# A nanobody against the strands and loops of a DUF4097 protein

The surface this nanobody covered lay on a DUF4097 domain-containing protein from Lachnospiraceae. It was a patch of short strands and adjoining loops, rich in serine and threonine, with valines, isoleucines and glycines among them.

Target sequence: MIQVNISLSTGDINFFASVSKLAKIKAITGNIRVENTSAGALDLSVTTGKVTVSGATCRDDITVDVVTGSAYLTDSSCRSVISSGITGSISLNNVIQEVRMDRKNE

Starting nanobody (VHH) sequence: QVKLEESGGGLVQAGGSLRLSCAASGRTSSIRGMGWFRQTPGKERELVAAIAWSLGGAHYADSVKGRFTISRDNAKSTVYLQMNSLKPEDTAVYYCAAAGPYYNEKYWGPGTQVTVSS

Predicted starting complex, target first:
Amino acid sequence: MIQVNISLSTGDINFFASVSKLAKIKAITGNIRVENTSAGALDLSVTTGKVTVSGATCRDDITVDVVTGSAYLTDSSCRSVISSGITGSISLNNVIQEVRMDRKNE
Amino acid sequence: QVKLEESGGGLVQAGGSLRLSCAASGRTSSIRGMGWFRQTPGKERELVAAIAWSLGGAHYADSVKGRFTISRDNAKSTVYLQMNSLKPEDTAVYYCAAAGPYYNEKYWGPGTQVTVSS
């Protein structure tokens, strides 16, 4: 696959693939699970729910936006993890980043 | 930096309605989501409603579901909270919040008082 763009209103998305460029996965209510995936970049968004990433290898950023809920990333590598949320938490375990980003990197 | 300004608070009788507005200015292109929180003295701020900026999906606290509606106008960088069937327990300072592109990057408004008399 070169690019992937998946959108769902309600439900769960389970993703396992090799994507040469961008995998963009969005849900309004539900959970996104990405396992054992290689990509150029990952862009994962949920309004209400959970994002789980396990075993991802990305050349560029993993972006995770969860407006309400939580994100869990394990055993992954990327350029940077960029994440946002109104409530909830992000948990990183064994995630290798080439560059760590924060809101005051100027 | 993002600046938030709330309006629309006030005094209303139980069963009444109010509509809150929150306008964002500054680096608004970085906003990923917006929401409303409320706080009574001696308690932590609690989430009332939140909306994803791009997707428009909304989340509501159980205590307001079916009574409150969050909406957004991306062109005006503004979020709204329509509050119907108000109860005395809805009395609080209501704060607008915006999430930036990094975790824990949140911007807060100064708050607007909502008082619901019985």

Every structure and outcome here was a computed prediction, with nothing measured at the bench. Residues are numbered sequentially along each chain, not by an antibody scheme, and belong to the binder unless assigned to the target. Each round began from the parent, the best design so far, and its replacements were kept only if they improved on it.

## Round 1: A52I + P101T

These replacements enlarged A52 in CDR2 and removed a proline from CDR3. The starting design had no reliable placement on the target, so neither residue had assignable contacts. The variant's predicted grip loosened. Its placement was also uncertain, leaving the loss unexplained.

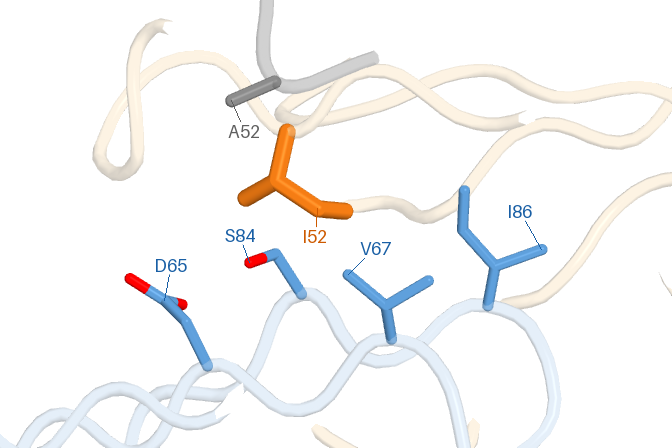
A52I near target D65, V67, S84 and I86, with the old binder laid onto the new pose (old side chain gray, new orange, target residues blue). In every panel, a dashed line is a polar contact in that particular model; only those that persist from model to model count as bonds in the text.

## Round 2: G35L + G100L + Y103T

Leucines replaced glycines in CDR1 and CDR3, and Y103 lost its ring, again with no known contacts to start from. The computed call was weaker binding than the parent's. No trustworthy pose emerged to show why.

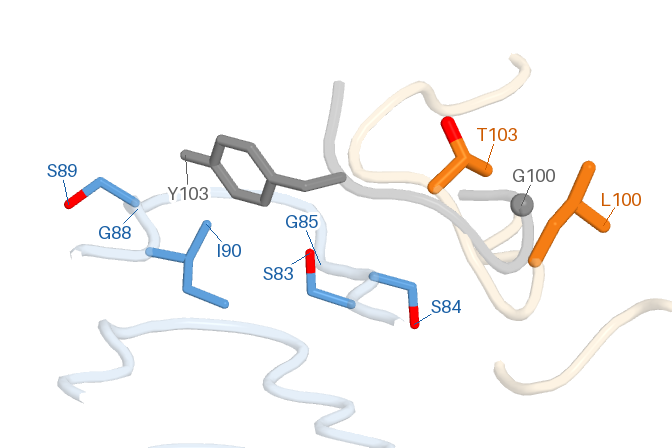
Y103T and G100L beside target S83, S84, G85 and I90.

## Round 3: G33I + A58G + Y102N

Each CDR of the still unplaced starting design received one replacement. The bottom line was improved predicted binding, and this variant became the parent.

There was now a pose to read. I33 rested against target V67, S84 and I86, N102 grazed target S83, and G58 had no consistent partner. A branched hydrocarbon plausibly suited the target's valine and isoleucine better than glycine, though the other replacements may have contributed.

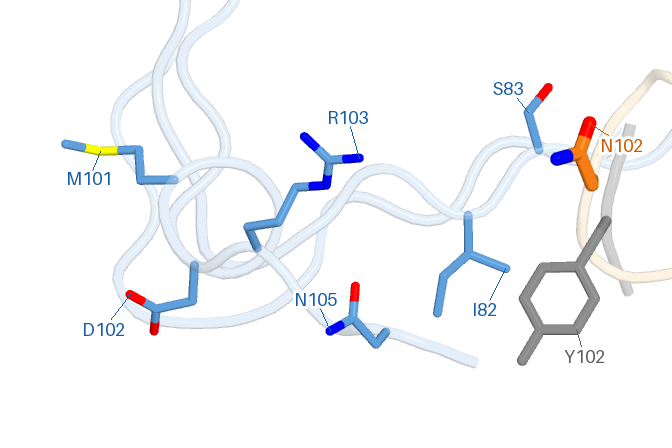
Y102N with nearby target residues, including I82, S83 and M101.

## Round 4: G56D + A97R

G56 in CDR2 had no lasting contact, while A97 in CDR3 sat against target I86. Per the model, this pair probably enhanced recognition greatly, and both were carried forward.

D56 only brushed target I28, and R97 only brushed target I86. Elsewhere, I33, L47 and L55 gained packing on target G85, I86 and I28, respectively, while R32, F37 and A50 each gave up a contact. The benefit may have come from how the loops settled, since the new side chains' own contacts explained little.

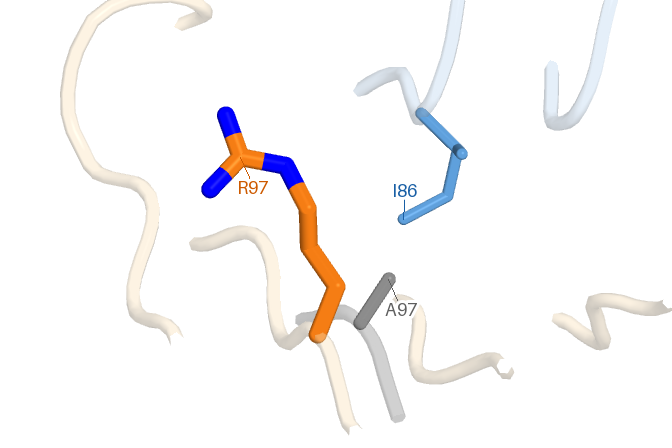
A97R beside target I86.

## Round 5: S54T + P101N + Y103R

S54 in CDR2 hydrogen-bonded to target K26 and S45. P101 and Y103 both paired backbone to backbone with target S83, and the tyrosine lay across target S83 to G85, S89 and I90. With these replacements made, predicted binding went up, giving a new parent.

T54 kept the serine's bonds, and N101 kept its backbone pairing while adding packing on target I82. R103 covered much of the tyrosine's footprint and hydrogen-bonded to target S83 and the backbone of target S84. The A99 backbone also bonded to target S84, and K106 reached target I86. Arginine's long stem and hydrogen-bond donors may have suited this stretch of small residues, but its share was not isolated.

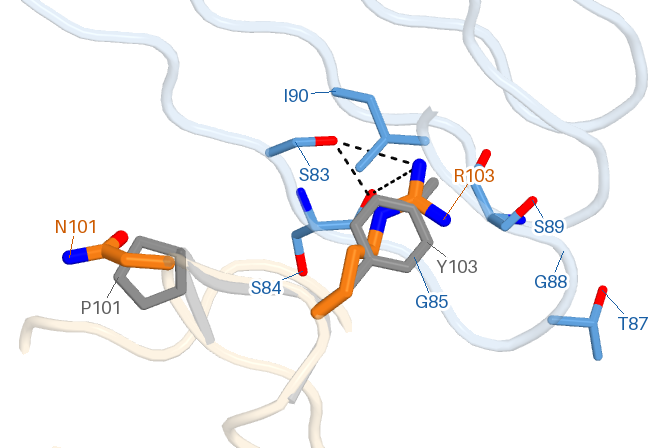
Y103R and P101N beside target S83, S84, G85, S89 and I90.

## Round 6: A50S + G57L + R103K

A50 lightly touched target V67 and I86, the G57 backbone bonded to target T47, and R103 bonded to target S83 and S84. Relative to the parent, modelled binding deteriorated sharply. The variant could not be placed reliably. Leucine may have strained CDR2, or lysine may have lacked arginine's spread of donors.

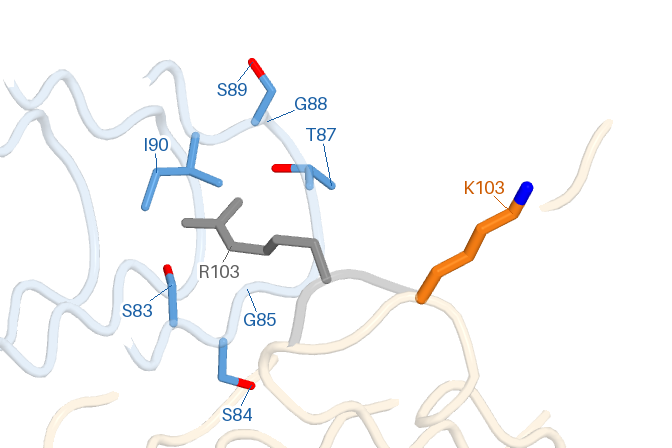
R103K near target S83, S84, G85 and I90, with the variant laid onto the earlier design's pose.

## Round 7: I51D + R97L

I51 in CDR2 skimmed target V67, as R97 did target I86. The predicted grip loosened greatly. L97 packed against target I86, but D51 had no stable partner, L55 left target I28 and V46, and R32 lost packing on target D65. Position 51 usually faces into a nanobody's fold, so a charge there may have unsettled CDR2.

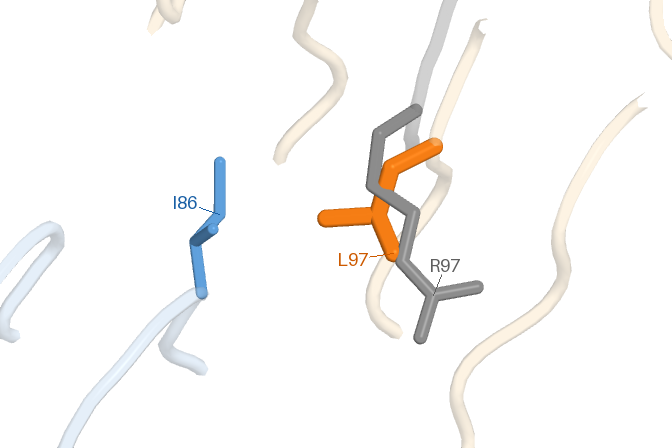
R97L beside target I86.

## Round 8: I33M + H59V + R103L

I33 lay against target V67 and S84 to I86. H59 in CDR2 hydrogen-bonded to target T48 and T68, and R103 to target S83 and S84. The computed call was much weaker binding.

All three new side chains found packing, but the hydrogen bonds at 59 and 103 vanished, as did those from T54 to target S45 and A99 to target S84. Hydrocarbon was apparently a poor substitute for polar groups on this hydroxyl-rich face.

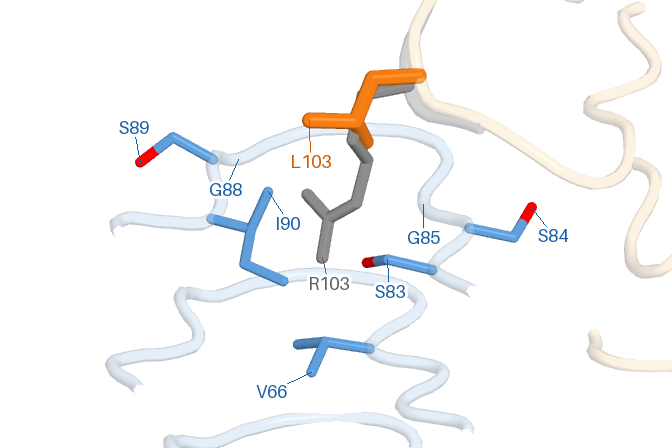
R103L beside target S83, S84, G85 and I90.

## Round 9: R97A + R103Y

Two starting residues returned, displacing the arginine that grazed target I86 and the one bonded to target S83 and S84. The upshot was far poorer predicted binding.

The pose shifted. A97 packed on target I86 and Y103 bonded to the backbones of target G69, S83 and T87, but R32, I33 and L47 lost packing on target D65, G85 and I86, respectively. The local fit may have come at the expense of the wider interface.

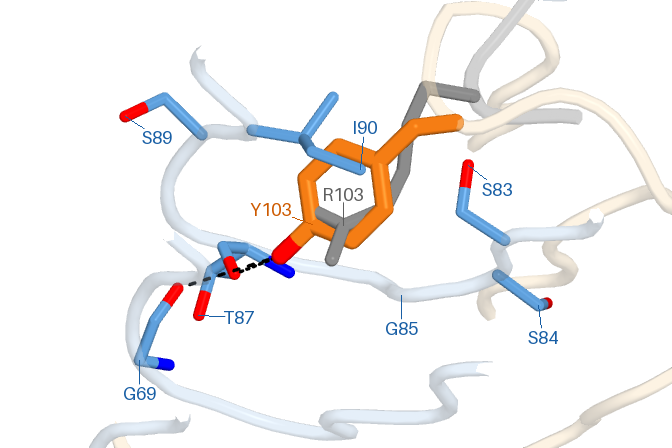
R103Y among target G69, S83, S84, T87 and I90.

## Round 10: L55F + G58T + N101D

L55 nestled among target K26, I28 and S45 to T47, G58 brushed target T47, and N101 engaged target I82 and S83. Per the model, recognition probably stayed about the same, so the parent was retained.

In a shifted pose, F55 lay on target S45, D65 and V67, T58 still brushed target T47, and D101 kept only the backbone pairing. T54 lost its hydrogen bonds, while framework F37 and L47 met target T87. Gains and losses seemingly cancelled.

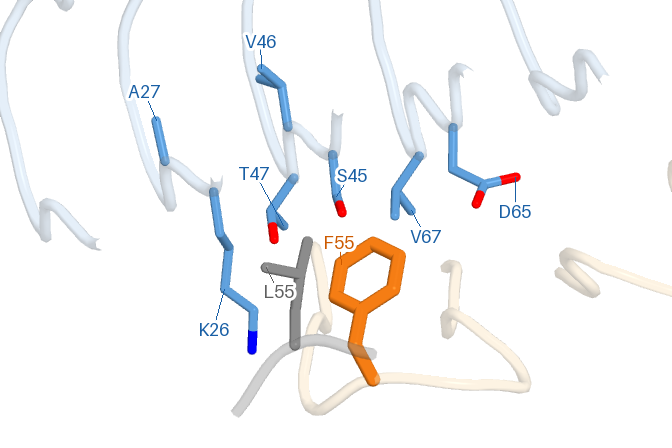
L55F among target K26, S45, T47, D65 and V67.

## Round 11: R32T + R103H

R32 in CDR1 formed a salt bridge with target D65, and R103 reached from target S83 across to I90. With both replaced, predicted binding went down steeply. No dependable pose remained, though losing two long, positively charged side chains was a plausible cause.

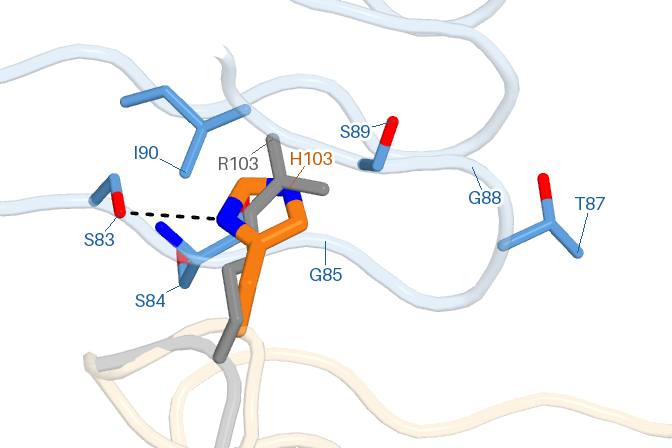
R103H near target S83, S84, G85 and I90.

## Round 12: R32N + I33N

Asparagines replaced the CDR1 pair that held target D65 by charge and target V67 and I86 by packing. Against the parent, modelled binding deteriorated severely.

N32 merely grazed target D65 and S84. N33 still touched target V67 and I86, even bonding to the latter's backbone, but T54 lost its bonds. The new hydrogen bond probably could not repay the missing salt bridge and hydrophobic bulk.

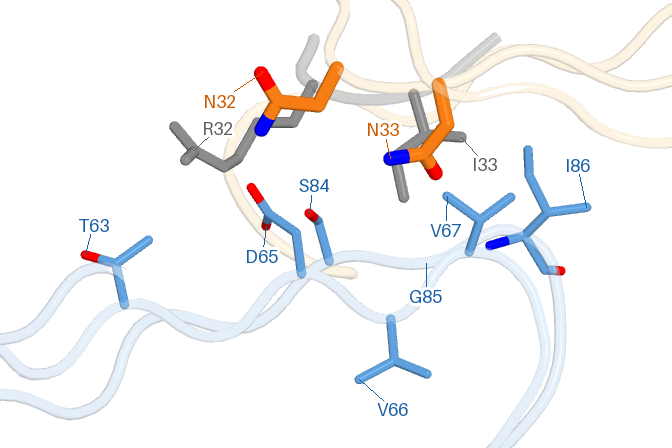
I33N and R32N beside target D65, V67, S84 and I86.

## Round 13: R32L + R103K

Leucine replaced the partner of target D65, and lysine the arginine bonded to target S83 and S84. The predicted grip became far looser. The placement was too uncertain to interpret, but keeping a positive charge at 103 was not enough in this combination.

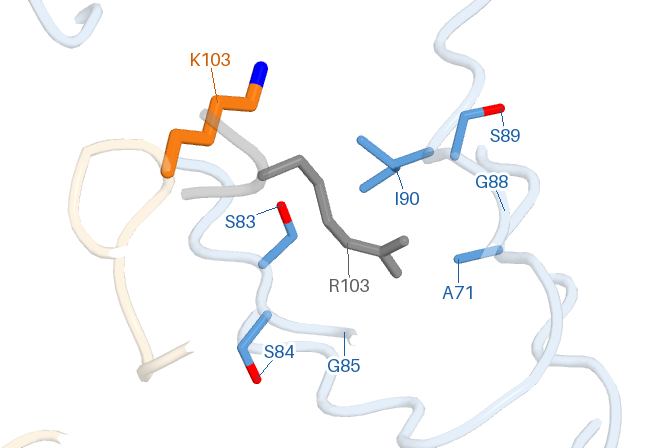
R103K near target A71, S83, S84 and I90.

## Round 14: T54I + N101G + N102H

T54 bonded to target K26 and S45, while N101 and N102 paired with the backbone of target S83. The computed call was greatly weakened binding.

I54 packed on target S45 without bonding, G101 made only glancing contacts, and H102 lay against target M101. The A99 and G100 backbones also released target S84. A more flexible CDR3 may have undone the strand-like pairing, compounding the loss of the hydroxyl at 54.

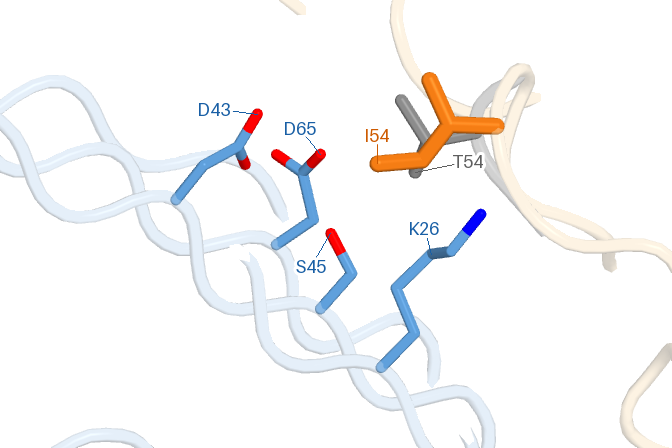
T54I beside target K26, D43, S45 and D65.

## Round 15: G58S + R103Y

G58 scarcely reached target T47, whereas R103 was hydrogen-bonded to target S83 and S84. The bottom line was much poorer predicted binding.

S58 added no contact, and Y103 packed broadly, bonding instead to the backbones of target T87 and S89. T54 lost its bonds and, as in round 9, R32 lost packing on target D65. This suggested that accommodating tyrosine disturbed the parent's other loops.

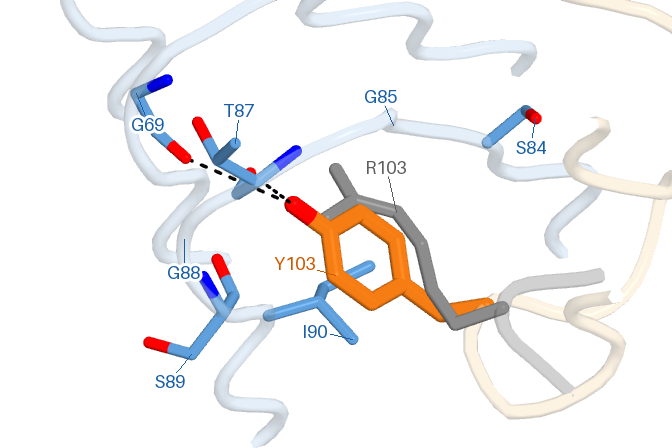
R103Y among target S84, G85, T87, S89 and I90.

## Round 16: I33G + A52I + R103Y

I33 packed on target V67 and S84 to I86, A52 grazed target V67, and R103 bonded to target S83 and S84. Per the model, this set probably impaired recognition severely. No credible pose was left. Removing the I33 side chain may have hurt, though both other replacements had also appeared in losing variants.

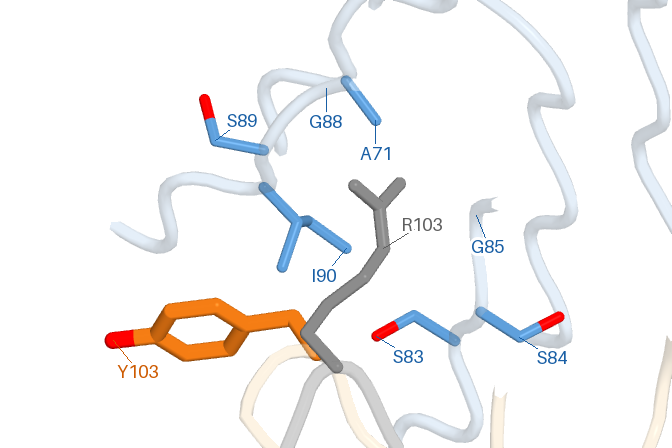
R103Y near target A71, S83, S84 and I90.

## Round 17: H59S + R103T

Small hydroxyl residues replaced H59, which bridged target T48 and T68, and R103, which reached from target S83 across to I90. With these in place, predicted binding went far down. S59 held target T68 but not T48, T103 only skimmed target S83 and I90, and L47 and K106 left target I86. Polarity without reach seemed insufficient.

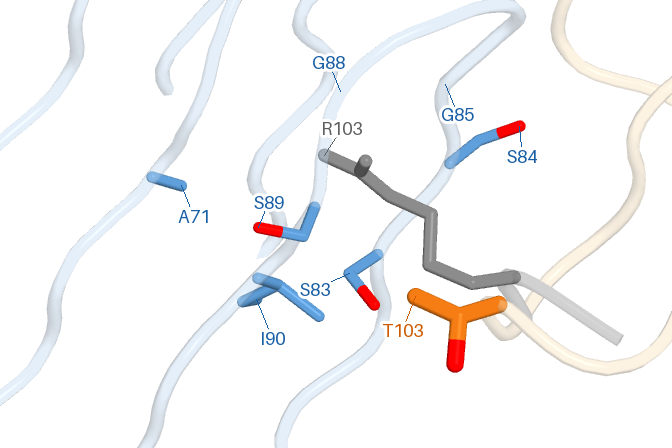
R103T near target S83, S84, S89 and I90.

## The best design and what this target wanted

The round 5 variant was best overall, carrying G33I + S54T + G56D + A58G + A97R + P101N + Y102N + Y103R. Its interface was confidently modelled, and its predicted binding was far better than the start's.

Final sequence: QVKLEESGGGLVQAGGSLRLSCAASGRTSSIRIMGWFRQTPGKERELVAAIAWTLDGGHYADSVKGRFTISRDNAKSTVYLQMNSLKPEDTAVYYCRAAGNNRNEKYWGPGTQVTVSS

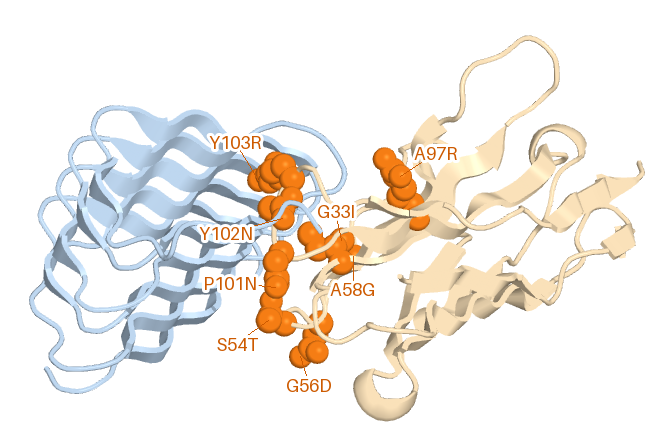
The whole final complex, with the target pale blue, the binder pale orange and side chains that differ from the start as orange spheres.

The predictions favored hydrophobic packing around target V67 and I86, supplied by I33 with F37, L47 and K106 also against the target isoleucine. Beside this, R32 provided a positive charge for target D65. In CDR2 they favored a small hydroxyl residue at 54 for target S45, a sizeable hydrophobe at 55, glycine at 57 against target T47, and histidine at 59 to span target T48 and T68.

In CDR3 they favored backbone bonds from residues 99 to 102 to target S83 and S84, with arginine at 103 combining packing and hydrogen bonding. D56 and R97 were favored together despite little direct contact.

They disfavored variants that removed the charge at 32, made 33 tiny or polar, put a charge at 51, or gave up polar reach at 59 and 103. Every round combined replacements, so these preferences for single positions remained inferences.